Antibody Fv design against a Eubacteriales UPF0102 protein

The target is UPF0102 protein SAMN02910369_01729, from Eubacteriales, possibly a single domain of it: MENKRRLGAKWERIVADYLRDQGYVILEMNYRTRYSEIDVVAQDSRDLVFVEVKYRTTAAAGDPLESITPTKIRRIRNAALSFLRDKGYDIDNTSIRFDAVGVLGDKINHIKNAF

The starting Fv, numbered sequentially along each chain: VH: EVQLVESGGGLIQPGGSLRLSCVVSGFTFRFIEMSWIRQAPGKGLEWVSVIVIKNIPAYADSVKGRFTISRDSSQNTLYLQMNSLRAEDTAVYYCARYDLGYTAWGQGTLVTVSS VL: DIQMTQSPSPLSASVGDRVTITCQASQDIRRFLNWYQQKPGKAPKLLIHDADKLQAGVPSRFSGSGSGTDFTFTISSLQPEDIATYYCQQDETALDTFGGGTKVEIK

Folding the sequences together gives this model.
Amino acid sequence: MENKRRLGAKWERIVADYLRDQGYVILEMNYRTRYSEIDVVAQDSRDLVFVEVKYRTTAAAGDPLESITPTKIRRIRNAALSFLRDKGYDIDNTSIRFDAVGVLGDKINHIKNAF
Amino acid sequence: EVQLVESGGGLIQPGGSLRLSCVVSGFTFRFIEMSWIRQAPGKGLEWVSVIVIKNIPAYADSVKGRFTISRDSSQNTLYLQMNSLRAEDTAVYYCARYDLGYTAWGQGTLVTVSS
Amino acid sequence: DIQMTQSPSPLSASVGDRVTITCQASQDIRRFLNWYQQKPGKAPKLLIHDADKLQAGVPSRFSGSGSGTDFTFTISSLQPEDIATYYCQQDETALDTFGGGTKVEIK
């Protein structure tokens, strides 16, 4: 599987365009803390959505949940908590969702509540 | 205030099965990471299993294939199904909530596996 | 697996002494290192997360430092209520690993 960091920013445009077409408001791209990162933070109606993106050019696994490990989930969760604190959200009362988006070339596979 | 209460420990013969329960209260945070952590008599702490968001589990090699972690969010209960028990599984079993470290622990439930 | 090695174990000290416990990881865990106190018959209690961040309500005599593979836990002035076993734990991975523990006793 290709690492999306090594593939540059192409996935950012593809995913952002897709999410906006689906009615999401993009809040942050590539949110980083010292040890954690979130690919996209978006608003979908009442839900604050944290998105993990899997970008591939040629070798299709197709499933965005492939290679999402418990360690990666912990890191995304920790980064999401950091985002909530940094932006002043009430962690206990904010409606939160974690999505996965697989990108193969220009094709999107979006799984809501992936993790 | 978060409270965790374990139950279901007891004396069992090798090869037997037990199901541990951990009831969680005082908890309003919507996404949860929880673990079972055990301590053999006179020994140190040993991580056993974690359940992360979307009920995705991970296991220590020593219990993989024999133990199953699960939860019932409607009852705020974490479970550990322990099958094919061995003498080396004898320990106090703690449930613990992960939030940048294990910030809340139960008082533990003793499992004794002996002929 | 990431292995965690604590030293010393055990440790004897007098009230008022500076106590230092070290923890070494088998690979780079950045700052993902936590410290716990466990008193006899009780569950562990988190004192420090992310190498050096004190939990709320934890006395300022407790501190932590380090990054990468080498970490230090310090009690600046040992009190009688600090008799306990102390554990380090890495959370760089979701397959957490604890150190073997350091039992602190009063001379």
């Amino acid at each position: 599987m290709e690492n999306k960091r090594r593939l540059g920013a192409k996935w950012e445009r593809i995913v952002a365009d897709y999410l906006r077409d689906q009615g999401y408001v993009i809040l942050e791209m590539n949110y980083r803390t010292r040890y954690s990162e979130i690919d996209v933070v978006a608003q979908d109606s009442r839900d604050l959505v944290f998105v993990e993106v899997k970008y591939r050019t040629t070798a299709a696994a197709g499933d965005p949940l492939e290679s999402i490990t418990p360690t990666k989930i912990r890191r995304i969760r920790n980064a999401a908590l950091s985002f909530l604190r940094d932006k002043g959200y009430d962690i206990d009362n904010t409606s939160i969702r974690f999505d996965a988006v697989g990108v193969l070339g220009d094709k999107i596979n979006h799984i809501k509540n992936a993790f | 205030e978060v409270q965790l209460v374990e139950s279901g420990g007891g004396l069992i013969q090798p090869g037997g099965s037990l199901r541990l329960s951990c009831v969680v209260s005082g908890f309003t945070f919507r996404f949860i990471e929880m673990s079972w952590i055990r301590q053999a008599p006179g020994k140190g702490l040993e991580w056993v299993s974690v359940i992360v968001i979307k009920n995705i589990p991970a296991y220590a090699d020593s219990v993989k294939g024999r133990f199953t972690i699960s939860r019932d969010s409607s009852q705020n209960t974490l479970y550990l199904q322990m099958n094919s028990l061995r003498a080396e599984d004898t320990a106090v079993y703690y449930c613990a909530r992960y939030d940048l470290g294990y910030t809340a622990w139960g008082q533990g439930t003793l499992v004794t596996v002996s002929s | 697996d990431i292995q965690m090695t604590q030293s010393p174990s055990p440790l004897s000290a007098s009230v008022g002494d500076r106590v230092t416990i070290t923890c070494q990881a088998s690979q780079d865990i950045r700052r993902f290192l936590n410290w716990y106190q466990q008193k006899p018959g009780k569950a562990p209690k988190l004192l420090i997360h992310d190498a050096d961040k004190l939990q709320a309500g934890v006395p300022s005599r407790f501190s932590g430092s380090g990054s990468g593979t080498d970490f230090t836990f310090t009690i600046s002035s040992l009190q009688p209520e600090d008799i306990a076993t102390y554990y380090c734990q890495q959370d760089e991975t979701a397959l957490d690993t604890f150190g073997g523990g350091t039992k602190v006793e009063i001379k």

All structures are computed, and every change in binding reflects a model's assessment of the variant's interface rather than a measurement.

The first trial, VL A94S, is predicted to be very harmful. In CDR-L3, the alanine rests against target P70 and makes a backbone hydrogen bond to T71. Serine adds only a hydroxyl, yet the variant cannot be placed reliably on the target, which suggests that this spot suits a small nonpolar side chain.

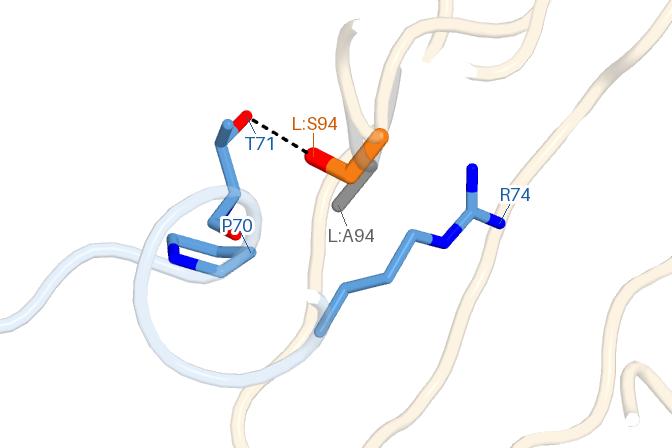
VL A94S near target P70, T71 and R74, with the old side chain in gray, the new one in orange and target residues in blue. Dashes in these pictures mark polar contacts in a single prediction; only those that persist from model to model count as bonds in the text.

Trial 2 combines VH T28F, VH I32T and VL E92Q, and predicted affinity is lower. VH T28 hydrogen-bonds to target D92, VH I32 grazes target R77, and VL E92 forms a salt bridge with target R75. Phenylalanine lacks the hydroxyl and glutamine the charge, so either loss could matter, but the new binding geometry is too uncertain to tell.

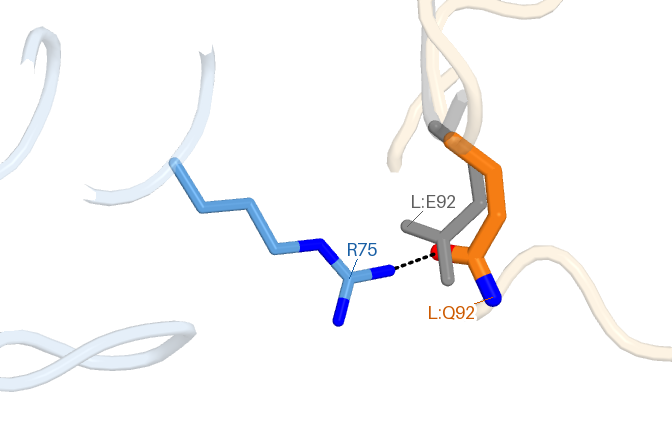
VL E92Q beside target R75.

VH F29Y with VL D96T, in trial 3, is predicted to be harmful. Neither side chain at VH 29 makes lasting contact with the target. Threonine at VL 96 gives up the aspartate's salt bridge to target R74, the likelier cause, although the hydrogen bond from VH T28 to target D92 also disappears.

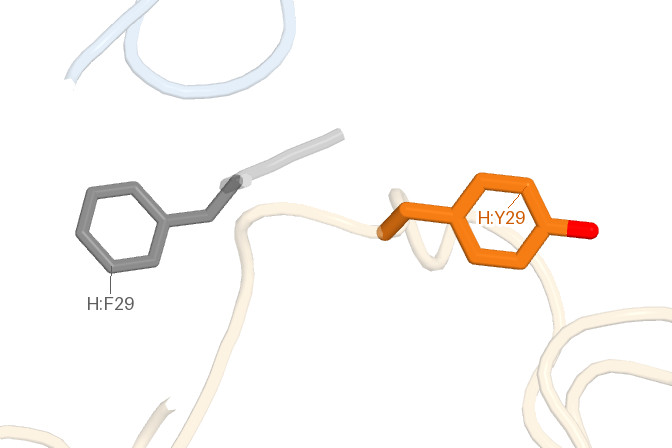
VH F29Y, with the old binder laid onto the new pose and no target residue close enough to draw.

Trial 4 makes the single substitution VH I53L, and predicted affinity is higher. This CDR-H2 isoleucine lies against target I73, R77 and F98; leucine keeps those neighbors and also reaches F115. Elsewhere, VL D91 gains a backbone hydrogen bond to target R74, while packing against target D92 and Y35 loosens. Moving the branch one carbon outward may fit this largely nonpolar patch better. The variant becomes the current lead.

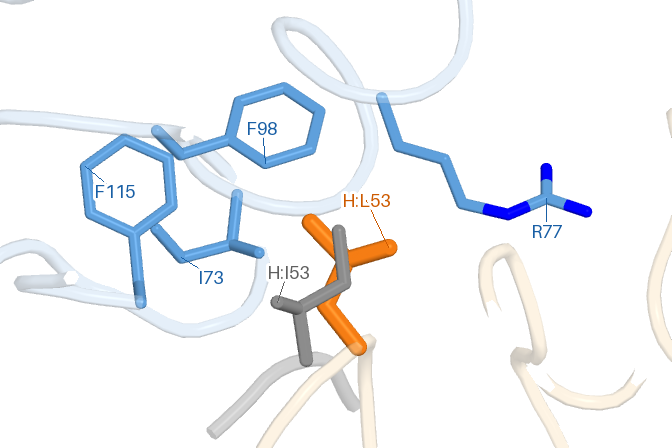
VH I53L among target I73, R77, F98 and F115.

In trial 5, VH E33K, VH P57D and VL D96E together lower predicted affinity sharply, leaving no dependable model of the complex. VH E33 and VL D96 both form salt bridges with target R74, whereas VH P57 only brushes target P70. Lysine would put a positive charge beside target R74 and R77, a plausible source of repulsion, though the other substitutions may contribute.

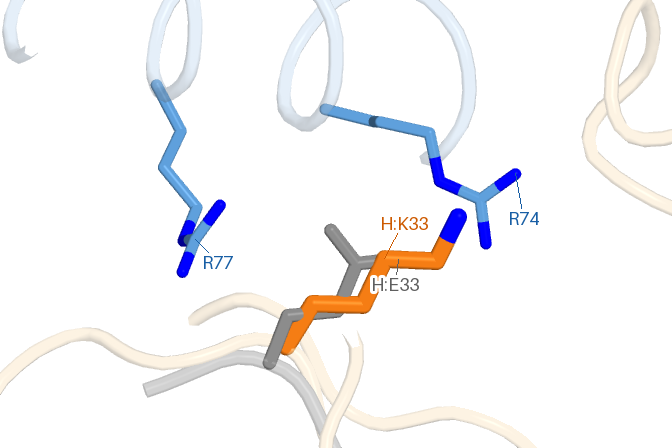
VH E33K near target R74 and R77, with the variant laid onto the earlier design's pose.

Trial 6 brings VH L53I, VH Y98P and VL D96N, a set predicted to be very harmful. It undoes the favorable leucine, removes an aromatic ring lying against target R74, and neutralizes an acid paired with that same arginine. Proline also constrains the CDR-H3 backbone. The model finds no convincing placement, so these liabilities cannot be separated.

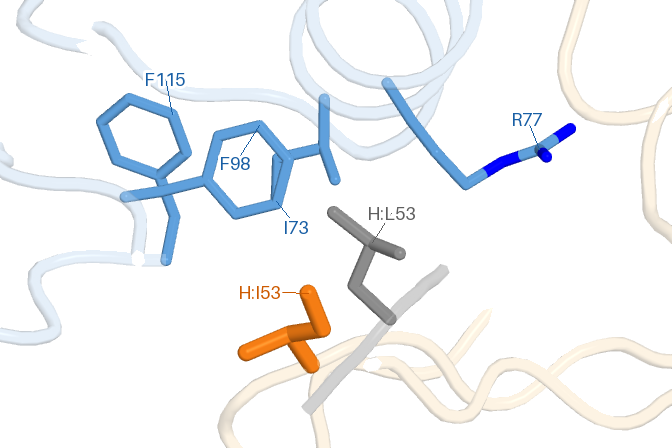
VH L53I with target I73, R77, F98 and F115.

VH F31W, I32F and L100F make up trial 7 and are predicted to be helpful. VH F32 now rests on target R77, and VH F100 spreads across target Y35, N78 and L81, where leucine only skimmed N78. VH W31 keeps target I96, F98 and a backbone hydrogen bond to R77, but loses L81, L84 and I91. VH D99 also gains a salt bridge to target R85, while some peripheral contacts lapse. Broader aromatic coverage of the target's helix may explain the gain, though no substitution can be credited alone. All three enter the current lead.

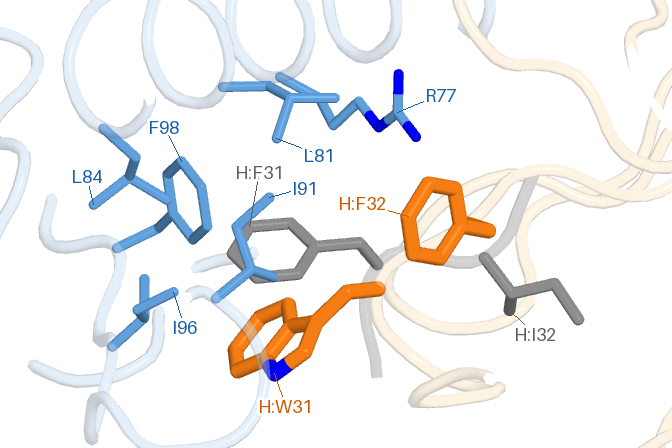
VH F31W and I32F with target R77, L81, L84, I91, I96 and F98.

Predicted affinity is much lower in trial 8, with VH F29V, VL R31G and VL T93I. Of the replaced residues, only VL T93 steadily engages the target, through a backbone hydrogen bond to R74. The variant's position is unresolved, and the old contacts do not explain so large a drop; altered loop shapes are one possibility.

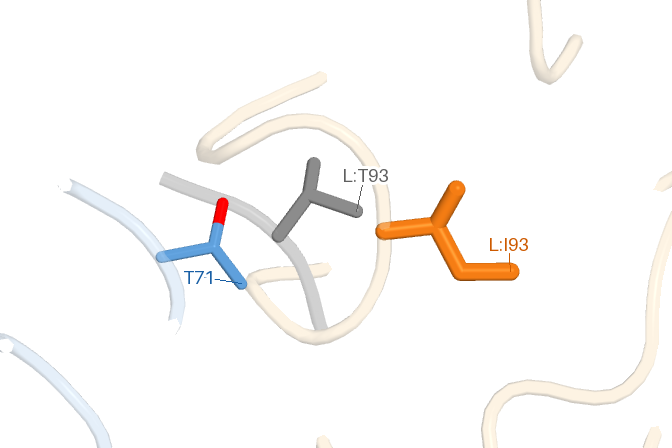
VL T93I near target T71.

Trial 9 pairs VH L53A with VH P57L and is predicted to be strongly harmful. Alanine is probably too short to cover target I73, R77 and F98 as leucine does, and replacing the proline, which hardly meets target P70, may relax CDR-H2. No trustworthy structure emerges to test either idea.

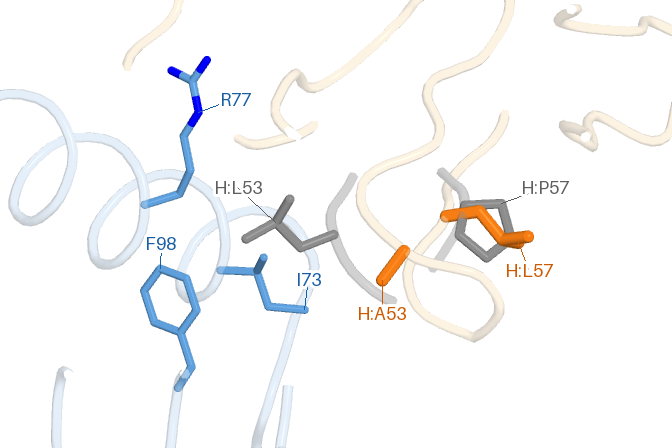
VH L53A and P57L near target I73, R77 and F98, with the variant laid onto the earlier design's pose.

With VH L53R, VH F100N and VL F32L in trial 10, predicted affinity falls steeply. VH R53 reaches target F98 and F115 but leaves I73 and R77. VH N100 trades the ring's broad packing for a hydrogen bond to target N78, while VL L32 still meets target Y35. A salt bridge forms between VL D91 and target R74 as another breaks between VL D50 and target R34. The new polar contacts appear to be poor compensation for the lost packing.

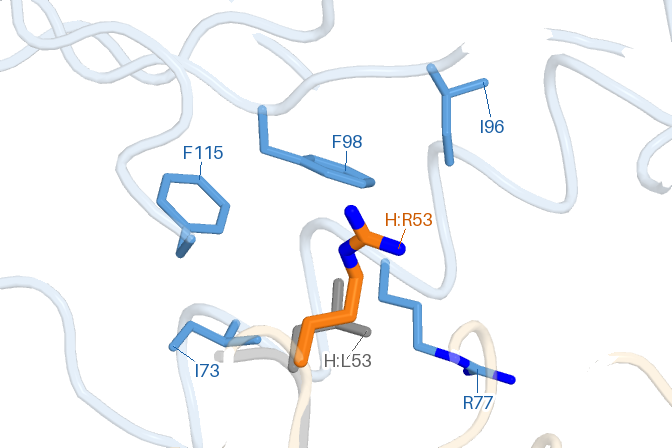
VH L53R among target I73, R77, I96, F98 and F115.

VL D91S alone, in trial 11, is predicted to be harmful. Both aspartate and serine sit at the very edge of target R74, and the only contact lost is elsewhere, between VH I56 and target I73. Direct contacts explain little here, but the acid may help through longer-range attraction to the arginine.

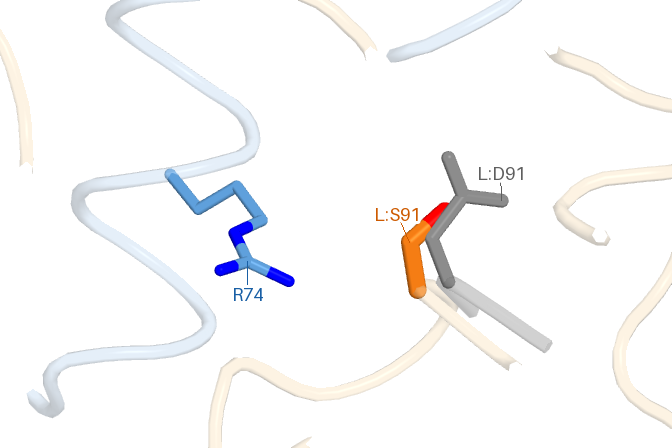
VL D91S beside target R74.

Trial 12 introduces VH L53M, VL H49D and VL A94N, and predicted affinity is far lower. The methionine exchanges target I73 for F115, and framework position VL 49 stays off the interface. VL N94 adds hydrogen bonds to target T71, yet VH I56 and A58 lose their hold on target I73 and P70. As with serine, a polar residue at VL 94 may disturb this corner, though here it is not tested alone.

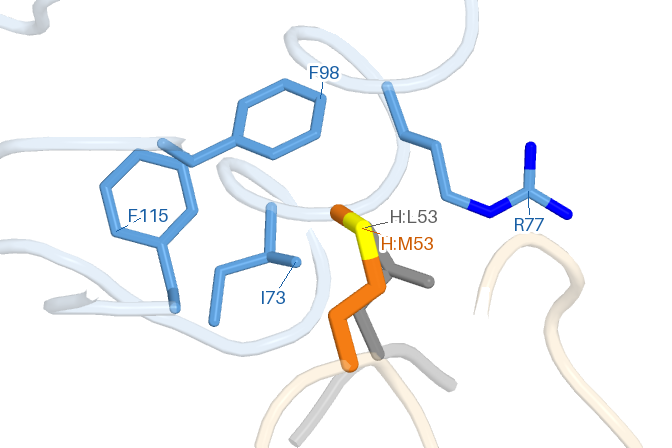
VH L53M among target I73, R77, F98 and F115.

Trial 13, VH K54G with VH Y98F, raises predicted affinity. Glycine gives up the lysine's hydrogen bond to the target N113 backbone and most of its contact with F115. VH F98 keeps the ring against target R74, and both it and VH D99 gain backbone hydrogen bonds to target R77. VH W31 reaches target L84 and VL D91 regains its backbone bond to target R74, while VH T28 releases target D92. Shedding a positive charge and a hydroxyl may let the loops settle closer to this basic surface. Both substitutions join the current lead.

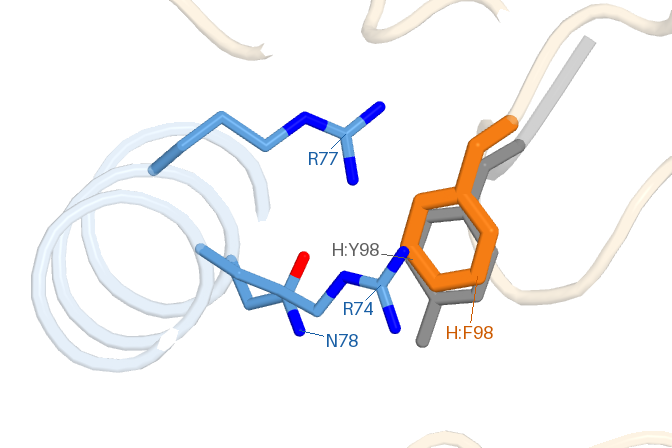
VH Y98F with target R74, R77 and N78.

VH I56Y and VH F98W, in trial 14, are predicted to be very harmful. The tyrosine leaves target P70 for F115 and a hydrogen bond to the A114 backbone. The tryptophan adds target N78 but loses the backbone bond to R77, and neighboring VH D99 loses both its own backbone bond to R77 and its salt bridge to R85. The extra bulk seems to displace CDR-H3.

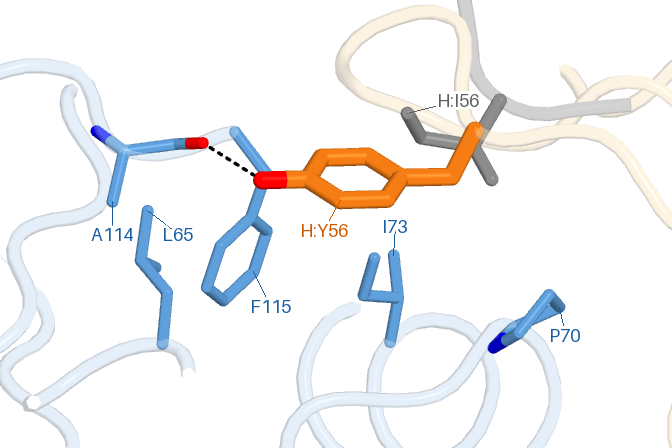
VH I56Y with target L65, P70, I73, A114 and F115.

Trial 15 tests VH G54F, F98I and D99Q, and predicted affinity drops markedly. The set adds bulk near target F115, removes the ring against target R74, and neutralizes the acid bridging target R77 and R85. Weaker CDR-H3 anchoring is a reasonable inference, but the modelled complex is too uncertain to confirm it.

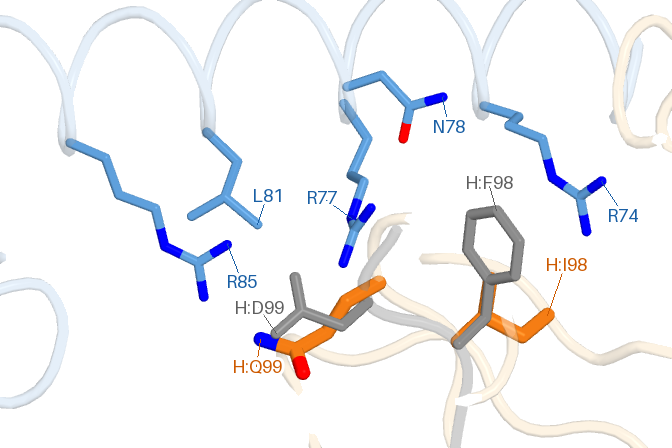
VH D99Q and F98I near target R74, R77, N78, L81 and R85, with the variant laid onto the earlier design's pose.

In trial 16, VH I56R with VH F100L is predicted to be harmful. The arginine keeps target I73 and hydrogen-bonds to the I68 backbone but loses P70. The leucine retains only target N78, giving up Y35 and L81, and VL D91 loses its backbone bond to target R74. This fits a preference for a ring at VH 100, although the arginine may share the cost.

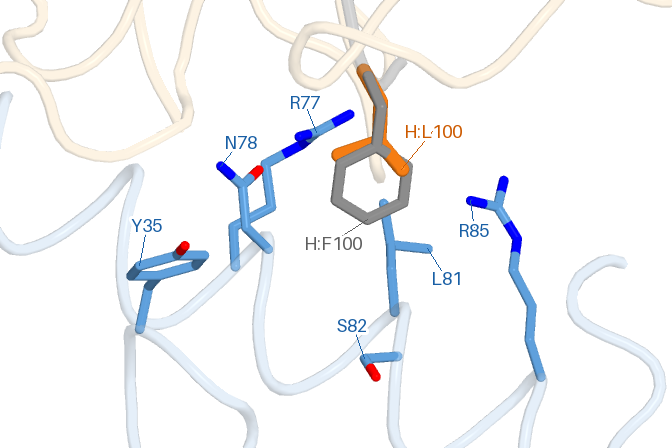
VH F100L with target Y35, R77, N78, L81, S82 and R85.

Trial 17 combines VH E33G, VH D99S and VL D91N, giving much lower predicted affinity and no credible bound arrangement. Each removes an acid: VH E33 pairs with target R74, VH D99 pairs with target R77 and R85, and VL D91 lies beside target R74. Lost charge complementarity is the simplest reading.

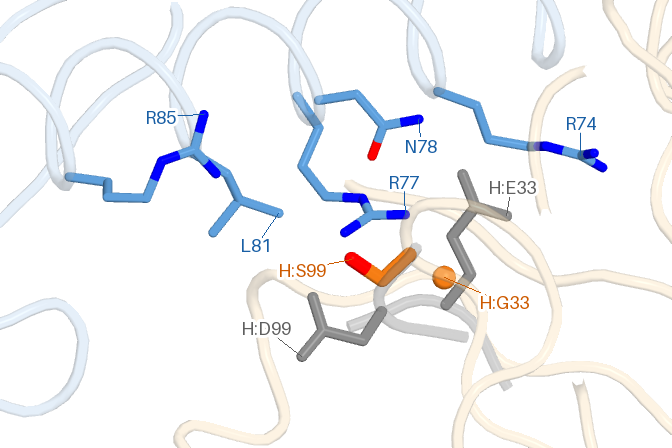
VH D99S and E33G near target R74, R77, N78, L81 and R85.

The best design is the lead from trial 13, carrying VH F31W, I32F, I53L, K54G, Y98F and L100F with VL unchanged. Its interface is modelled with confidence, and its predicted affinity is much higher than that of the starting Fv.

The final sequences: VH: EVQLVESGGGLIQPGGSLRLSCVVSGFTFRWFEMSWIRQAPGKGLEWVSVIVLGNIPAYADSVKGRFTISRDSSQNTLYLQMNSLRAEDTAVYYCARFDFGYTAWGQGTLVTVSS VL: DIQMTQSPSPLSASVGDRVTITCQASQDIRRFLNWYQQKPGKAPKLLIHDADKLQAGVPSRFSGSGSGTDFTFTISSLQPEDIATYYCQQDETALDTFGGGTKVEIK

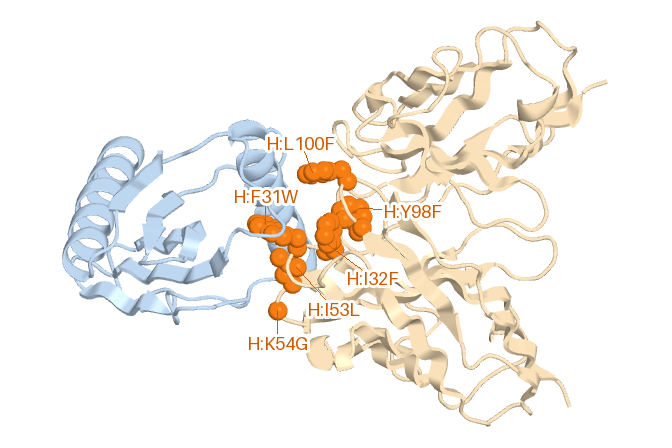
The final complex, with the target in pale blue, the binder in pale orange and side chains that differ from the start as orange spheres.

Against this target, the predictions favor acids facing the arginine-rich helix: VH E33 and VL D96 at target R74, VL E92 at target R75, and VH D99 at target R77 and R85, with VL D91 nearby. Every trial that removes one of these charges lowers predicted affinity, though only VL D91 is tested alone.

Around those charges, the predictions favor well-fitted nonpolar side chains. VH W31 covers target A80, L81, L84, I91, I96 and F98 in the final model; VH F98 lies against target R74; and VH F100 spans target Y35, N78 and L81. Leucine is preferred at VH 53, against target R77 and F98. VH V52, I56 and A58, together with VL A94, enclose the patch formed by target P70 and I73. Of these preferences, only VH L53 and VL A94 rest on single substitutions.

The predictions argue against polar residues at VL 94, new positive charges near the target's arginines, and extra bulk at VH 56 and 98 together. They also discourage trading nonpolar packing for new hydrogen bonds, or reaching for target F115 at the expense of P70 and I73.